The target is a phosphopantetheine attachment site domain protein from Vibrio: MEERLLAIWMDVSQLDNIDRDMTVFELGLDSIKVIDISEQIYKEMKIRLEWEEFNVISTFNDTLSLLNEKKALLENA

The starting binder is an antibody Fv: VH: QVQLVQSGAEVKKPGASVKVSCKASGYTIGDYYTNWVRQAPGQGLEWMGEISRKDRFTYYDEKFQGRVTMTRDTSISTAYMELSRLRSDDTAVYYCARADYGTPVNSYYWGQGTTVTVSS VL: DIQMTQSPSFLSASVGDRVTITCRASQSVLSFLAWYQQKPEKAPKRLIYKISTLDSGVPSRFSGSGSGTEFTLTISSLQPEDFATYYCQQYITPPLTFGQGTKLEIK

Backbone model:
């Protein structure tokens, strides 16, 4: 999970190194890039995100925690 | 004034293919998801698959894997769904829809539907 | 695949009634639940997404509630134009499955 999410963040942001506690906005990204990240997460992980839980004020660490919770719930049979 | 206008009704024989078109106006077709949903006579809605923003990926329901292809031609603002090796139980109304997942607006619009009849 | 099961399959009601339609998912869909209305020989229309958020132009007599695996669509005072078939859909993970539908008929 973490390595895949980092690859997505680095690909969309075009940064070689990211501060995992900076918001998407503080990293210099905009709402278009937020949507791109969420779409790559859906493509790679089959987990959908909505704007209210993933937007310009989200951080990498917030998103990783959110995705781990969603994955656990979706895998719980 | 978002509008999706689909191609006309089709009658096909078993084993043939059908390609349904969905022409978009009032928006840039590549900026949104396009969903395809069908409905057999007297039955419920059945999700067939999707094509993502910017044509980055498609996802087909396993039931249609190997028989369905979803594409878009942005130059004429048109999405396509092609279903091959048609059977009588493929008789249905086929809908396209525009979805806007993960955005603040999150809107959803439907085409008028295309009736496909498969009979021997 | 996540299975979506609606109840009842058929509902007969009078204008002015309060009606409730239930949707159950085979596993948690979190908040990614939508409701659609379809009138005869017409395309569906989305009414609600994210459990309880009304789409633009949808009358306030429609409301959605629930969480996780069990969800409810409520029409507080049924109007003549509300006689239709209603579908729930999960949209958290593909395939984005629909419920089998609930046909709401005039009594």
């Amino acid at each position: 999970m973490e390595e895949r999410l980092l690859a997505i963040w680095m690909d969309v942001s075009q940064l070689d190194n990211i501060d995992r506690d900076m918001t998407v906005f503080e990293l210099g990204l905009d709402s278009i890039k937020v949507i791109d990240i969420s779409e790559q997460i859906y493509k790679e992980m089959k987990i959908r995100l909505e704007w209210e839980e993933f937007n310009v004020i989200s951080t990498f660490n917030d998103t990783l925690s959110l995705l781990n919770e969603k994955k656990a719930l979706l895998e719980n049979a | 004034q978002v509008q999706l206008v689909q191609s006309g009704a089709e009658v096909k024989k078993p084993g043939a293919s059908v390609k349904v078109s969905c022409k978009a106006s009032g928006y840039t077709i590549g900026d949104y998801y396009t969903n395809w949903v069908r409905q057999a006579p007297g039955q419920g809605l059945e999700w067939m698959g999707e094509i993502s923003r910017k044509d980055r990926f498609t996802y087909y329901d396993e039931k249609f894997q190997g028989r369905v292809t979803m594409t878009r031609d942005t130059s004429i603002s048109t999405a396509y769904m092609e279903l091959s090796r048609l059977r009588s139980d493929d008789t249905a109304v086929y809908y396209c829809a525009r979805a806007d997942y993960g955005t603040p607006v999150n809107s959803y619009y439907w085409g008028q539907g295309t009736t496909v009849t498969v009979s021997s | 695949d996540i299975q979506m099961t609606q109840s009842p399959s058929f509902l007969s009601a009078s204008v002015g009634d309060r009606v409730t339609i239930t949707c159950r998912a085979s596993q948690s869909v979190l908040s990614f639940l939508a409701w659609y209305q379809q009138k005869p020989e017409k395309a569906p229309k989305r009414l609600i997404y994210k459990i309880s958020t009304l789409d633009s132009g949808v009358p306030s007599r429609f409301s959605g509630s629930g969480s996780g695996t069990e969800f409810t669509l409520t029409i507080s005072s049924l109007q003549p134009e509300d006689f239709a078939t209603y579908y729930c859909q999960q949209y958290i993970t593909p395939p984005l499955t629909f419920g089998q539908g609930t046909k709401l008929e005039i009594k």

The site spans a target helix bearing Asp36, Glu39 and Tyr42, a loop from Lys46 to Glu53, and a helix bearing Lys70 and Leu73. Numbering is sequential along each chain and follows no antibody scheme. All structures and binding effects described here are predicted rather than measured. Each variant is made from and compared with the reference, the best design so far.

The first variant has tyrosine in place of light-chain Phe32 and arginine in place of light-chain Tyr91. Both original rings lie against target Arg48, and Tyr91 hydrogen-bonds to target Glu50. The variant ranks worse. Tyr32 adds hydrogen bonds, but Arg91 loses the packing and the Glu50 bond, and its charge may be unwelcome beside Arg48.

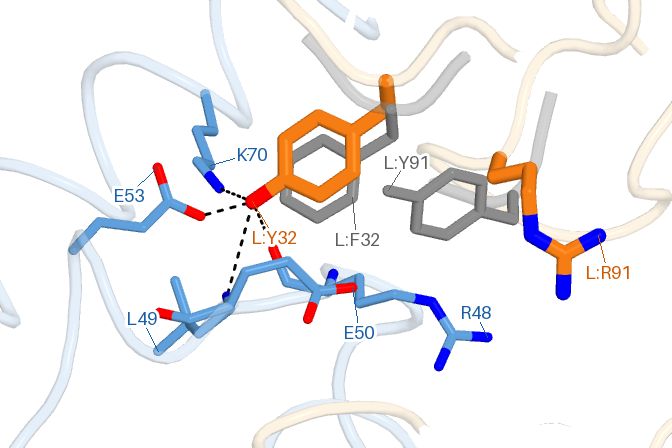
Light-chain Tyr32 and Arg91 (orange) replace phenylalanine and tyrosine (gray) near target Arg48 and Glu50 (blue). These views use one predicted model apiece and draw its polar contacts as dashes; the discussion ignores those that don't recur across predictions.

Next come tryptophan in place of light-chain Leu30, which touches target Lys70 and Leu73, and arginine in place of light-chain Pro94, which rests on target Tyr42 and Lys46. By the model, binding is far less likely. No reliable complex emerges, so contacts cannot show which larger side chain is responsible.

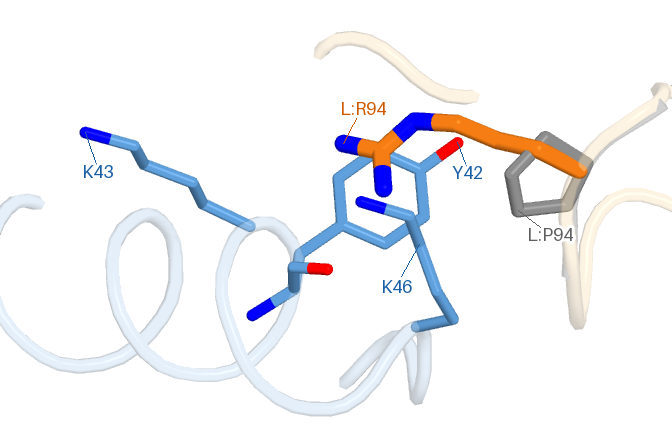
Arginine replaces light-chain Pro94, overlaid on the reference pose near target Tyr42, Lys43 and Lys46.

Another variant combines phenylalanine in place of heavy-chain Tyr101, tyrosine in place of light-chain Phe32 and leucine in place of light-chain Pro94. The original aromatic rings contact target Arg48, and the proline contacts target Tyr42. This ranks far worse. The antibody's placement is uncertain, and the edits cannot be separated.

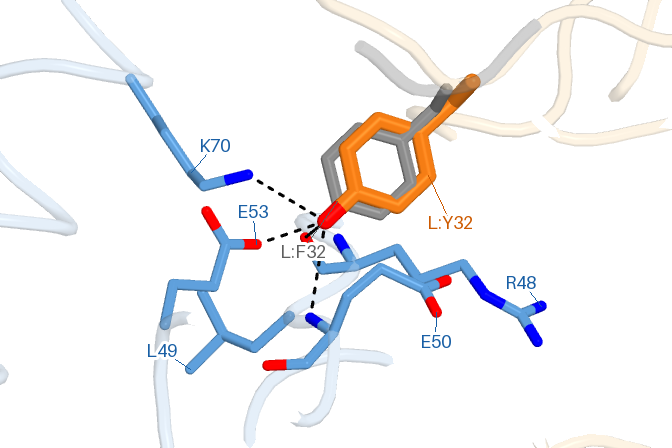
Tyrosine replaces light-chain Phe32 near target Arg48, Leu49 and Glu50.

Tyrosine in place of light-chain Phe32, over the target loop, is then paired with glutamate in place of light-chain Leu96, which grazes target Tyr42 and Arg48. The ranking is essentially unchanged, and neither edit is kept. Tyr32 hydrogen-bonds to the loop and Glu96 forms a salt bridge with Arg48, but the cost of shielding a charge from water may offset these gains.

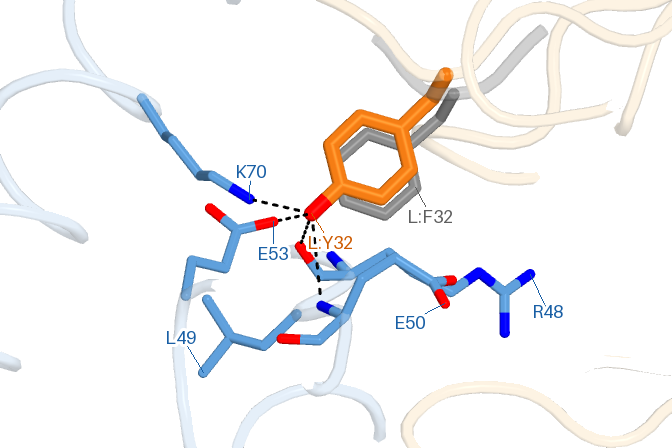
Tyrosine replaces light-chain Phe32 near target Arg48, Glu53 and Lys70.

Proline in place of light-chain Ser28 alters a residue that only brushes target Leu74. Predicted binding is about the same, and the reference stands. Pro28 meets target Ala77, apparently a contact of little value, while heavy-chain Asn106 loses its hydrogen bond to target Glu50.

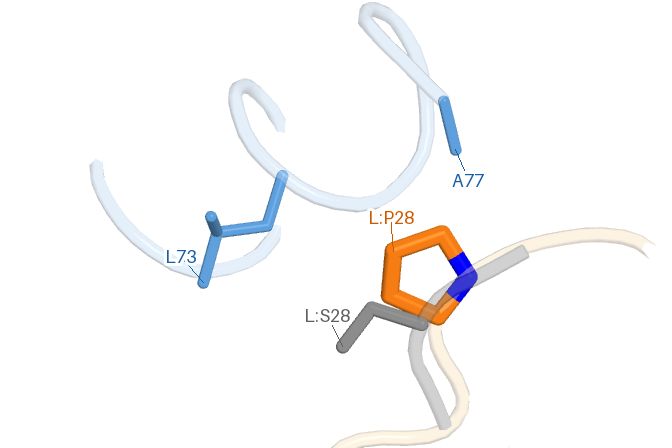
Proline replaces light-chain Ser28 near target Leu73 and Ala77.

Arginine in place of heavy-chain Lys54, which has no persistent target contact, accompanies tyrosine in place of light-chain Phe32, which lies on target Arg48, Leu49 and Glu50. This variant ranks better and becomes the reference. Arg54 forms a salt bridge with target Asp36. Tyr32 hydrogen-bonds to target Glu53 and Lys70 and to the backbone of Arg48 and Glu50, and the heavy-chain Gly102 backbone now bonds to target Glu50. Since Tyr32 brings no gain in earlier combinations, arginine's longer reach may matter, although neither edit is tested alone.

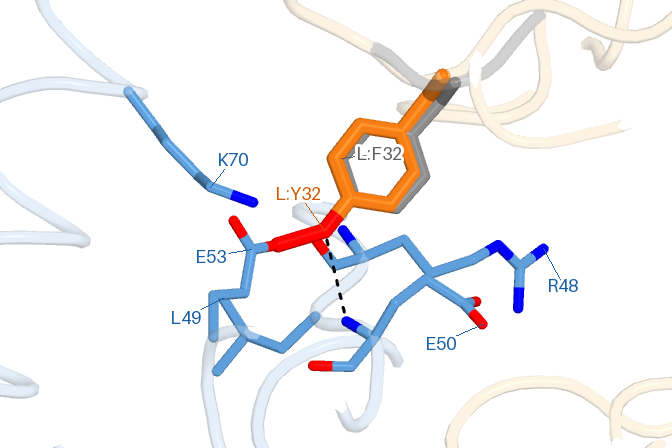
Tyrosine replaces light-chain Phe32 among target Arg48, Glu50, Glu53 and Lys70.

Valine in place of heavy-chain Gly102 adds a side chain where the backbone bonds to target Glu50. The model finds this less likely to bind. Val102 touches target Ile35, but heavy-chain Thr103 loses that contact, and both position 102 and heavy-chain Asn106 lose their bonds to Glu50. The branched side chain probably disturbs the antibody loop.

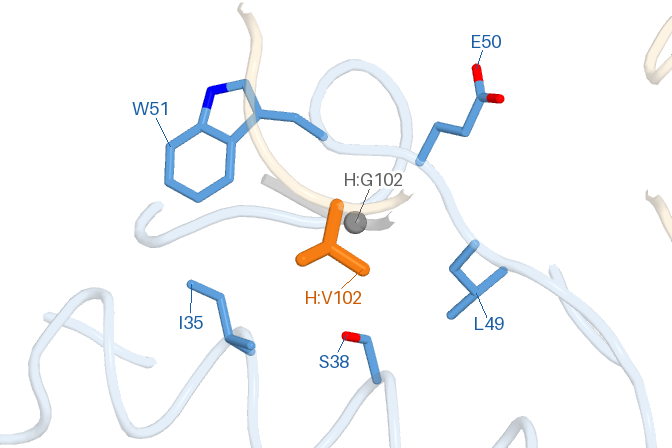
Valine replaces heavy-chain Gly102 near target Ile35, Glu50 and Trp51.

Glutamate in place of light-chain Leu30 brings a charge to the contact with target Lys70 and Leu73. It ranks better and is carried forward. Glu30 preserves the packing and forms a salt bridge with Lys70, which gives up its bond to light-chain Tyr32. A polar partner for the lysine seems to outweigh repulsion from nearby target Glu53.

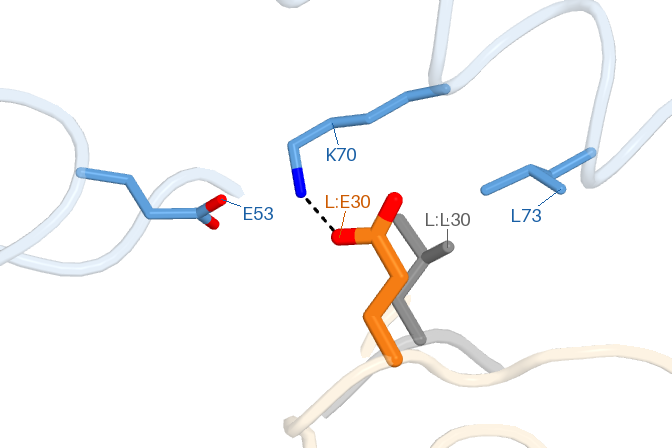
Glutamate replaces light-chain Leu30 near target Glu53, Lys70 and Leu73.

Isoleucine in place of that light-chain Glu30 is tested with serine in place of heavy-chain Ala99 and glycine in place of heavy-chain Ser107, two residues without stable target contacts. The variant is far less likely to bind, by the model. Ile30 still packs but cannot pair with target Lys70, and heavy-chain Arg54, Gly102 and Thr103 lose contacts. Both the missing polar group and a looser heavy-chain loop could contribute.

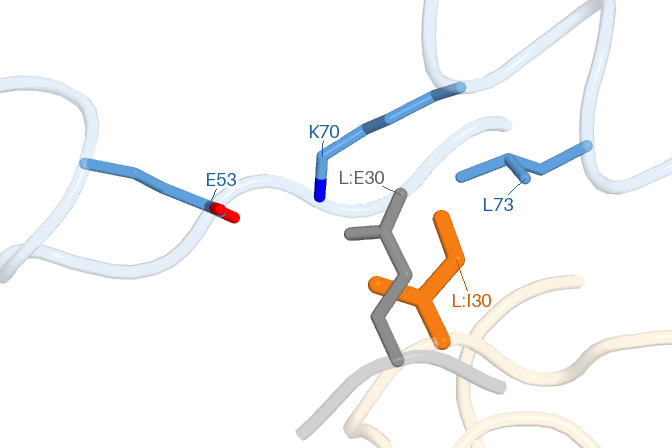
Isoleucine replaces light-chain Glu30 near target Glu53, Lys70 and Leu73.

The next variant has glutamine in place of heavy-chain Tyr101, lysine in place of heavy-chain Asn106 and tryptophan in place of light-chain Gln27. The originals respectively touch target Arg48, Glu50 and the Leu74 backbone. It ranks far worse. The model settles on no dependable arrangement, leaving the cause unresolved.

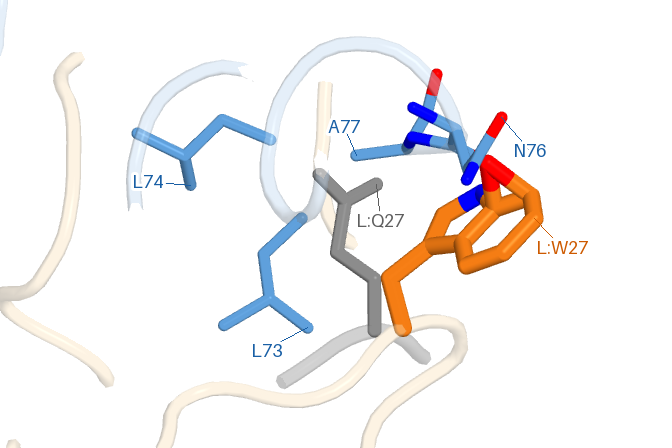
Tryptophan replaces light-chain Gln27 near target Leu74 and Asn76.

Phenylalanine in place of heavy-chain Tyr101 and valine in place of light-chain Pro94 change the residues against target Arg48 and against target Tyr42 and Lys46, respectively. Binding becomes far less likely in the model. Both replacements keep those contacts, yet heavy-chain Glu50 loses its salt bridge to Arg48, and heavy-chain Gly102 its hydrogen bond. Small changes in shape may unsettle the neighbouring polar network.

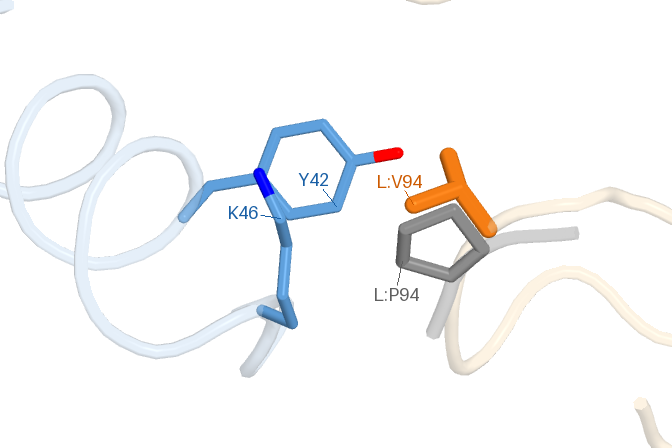
Valine replaces light-chain Pro94 near target Tyr42 and Lys46.

Lysine in place of heavy-chain Arg56, which pairs with target Asp36 and Glu39, comes with asparagine in place of heavy-chain Pro104, which lies on target Trp51. The pair ranks worse. Asn104 still touches Trp51, but Lys56 forms neither salt bridge, and heavy-chain Arg54 also loses Asp36. Arginine's broad charged group may span these acids better than lysine can.

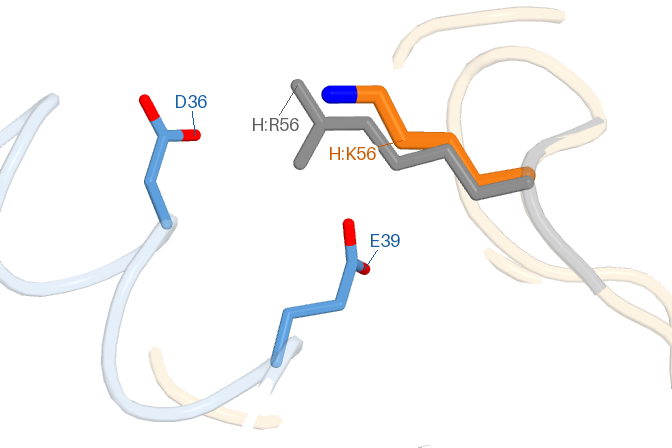
Lysine replaces heavy-chain Arg56 near target Asp36 and Glu39.

Leucine in place of heavy-chain Pro104 changes the partner of target Trp51 alone. The result ranks worse. Leu104 keeps that contact, but light-chain Tyr32 and Tyr91 lose some of theirs along the target loop. Proline's rigidity may help hold the surrounding interface in position.

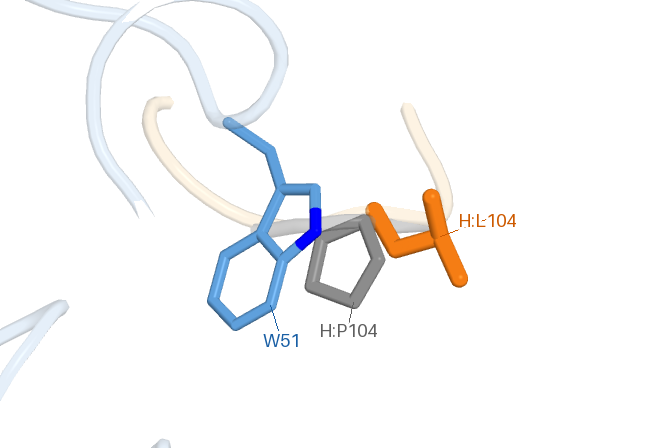
Leucine replaces heavy-chain Pro104 beside target Trp51.

Another variant carries tryptophan in place of heavy-chain Tyr59 and tyrosine in place of both light-chain Glu30 and Lys50. Tyr59 hydrogen-bonds to the backbone of target Tyr42 and Lys43, while Glu30 and Lys50 form salt bridges with target Lys70 and Glu52. The variant is more likely to bind, by the model, and becomes the reference. Trp59 covers target Tyr42, Lys43 and Lys46. Tyr30 lies against target Glu69, Lys70 and Leu73 and bonds to the Glu69 backbone, and Tyr50 rests on Glu52. Broad aromatic packing plausibly compensates for the lost polar bonds, though no single edit can be credited.

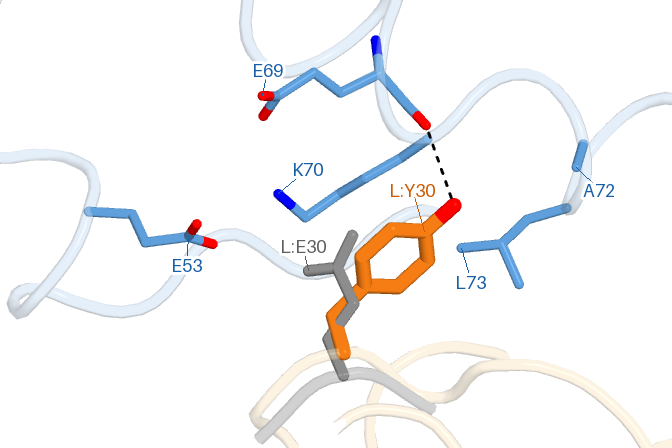
Tyrosine replaces light-chain Glu30 near target Glu69, Lys70 and Leu73.

A heavy-chain variant has phenylalanine in place of Glu50 and tryptophan in place of both Arg56 and Tyr101. Glu50 bonds to target Tyr42 and Arg48, Arg56 bonds to target Glu39 and Gln40, and Tyr101 lies against Arg48. It ranks far worse. No trustworthy pose is available, but lost charge pairing and added bulk are possible causes.

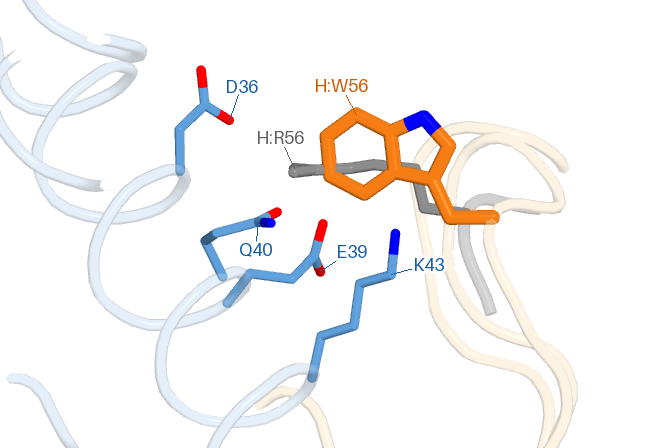
Tryptophan replaces heavy-chain Arg56, overlaid on the reference pose near target Asp36, Glu39 and Gln40.

Leucine in place of light-chain Pro94, against target Tyr42 and Lys46, is tested by itself. The model rates binding far less likely and cannot place the antibody with confidence. Since every variant lacking this proline ranks far worse, its compact ring or constrained backbone probably matters.

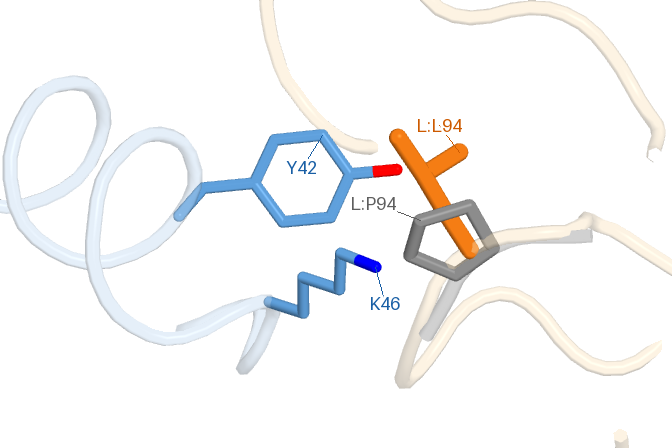
Leucine replaces light-chain Pro94, overlaid on the reference pose near target Tyr42 and Lys46.

The best design carries heavy-chain Arg54 and Trp59 with light-chain Tyr30, Tyr32 and Tyr50. It ranks far better than the start and has a confidently predicted interface: VH: QVQLVQSGAEVKKPGASVKVSCKASGYTIGDYYTNWVRQAPGQGLEWMGEISRRDRFTWYDEKFQGRVTMTRDTSISTAYMELSRLRSDDTAVYYCARADYGTPVNSYYWGQGTTVTVSS VL: DIQMTQSPSFLSASVGDRVTITCRASQSVYSYLAWYQQKPEKAPKRLIYYISTLDSGVPSRFSGSGSGTEFTLTISSLQPEDFATYYCQQYITPPLTFGQGTKLEIK

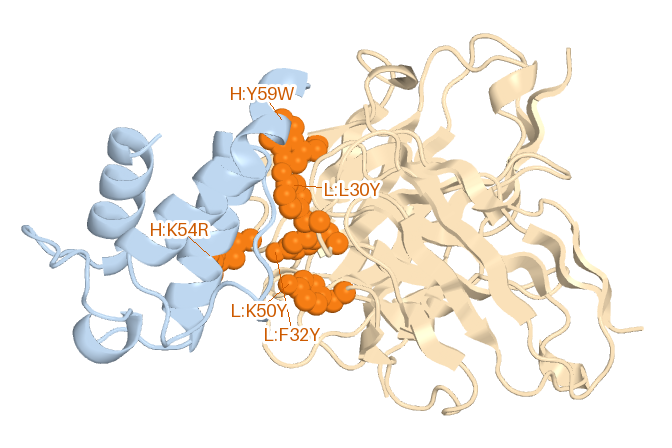
The final complex shows the target in pale blue, the binder in pale orange and the side chains changed from the start as orange spheres.

The predictions favor heavy-chain arginines at 53, 54 and 56 facing target Asp36 and Glu39, and heavy-chain aromatics at 57 and 59 over target Tyr42 and Lys43. Around target Arg48, they favor heavy-chain Glu50 and Tyr101 with light-chain Tyr32 and Tyr91, although the evidence comes from combined edits. Beside target Lys70, light-chain position 30 appears to prefer a side chain that both packs and makes a polar bond, such as glutamate or tyrosine. Light-chain position 50 accommodates tyrosine against target Glu52. The clearest edits to avoid, by the model, are replacing light-chain Pro94 and, less severely, replacing heavy-chain Pro104 or adding bulk at heavy-chain Gly102.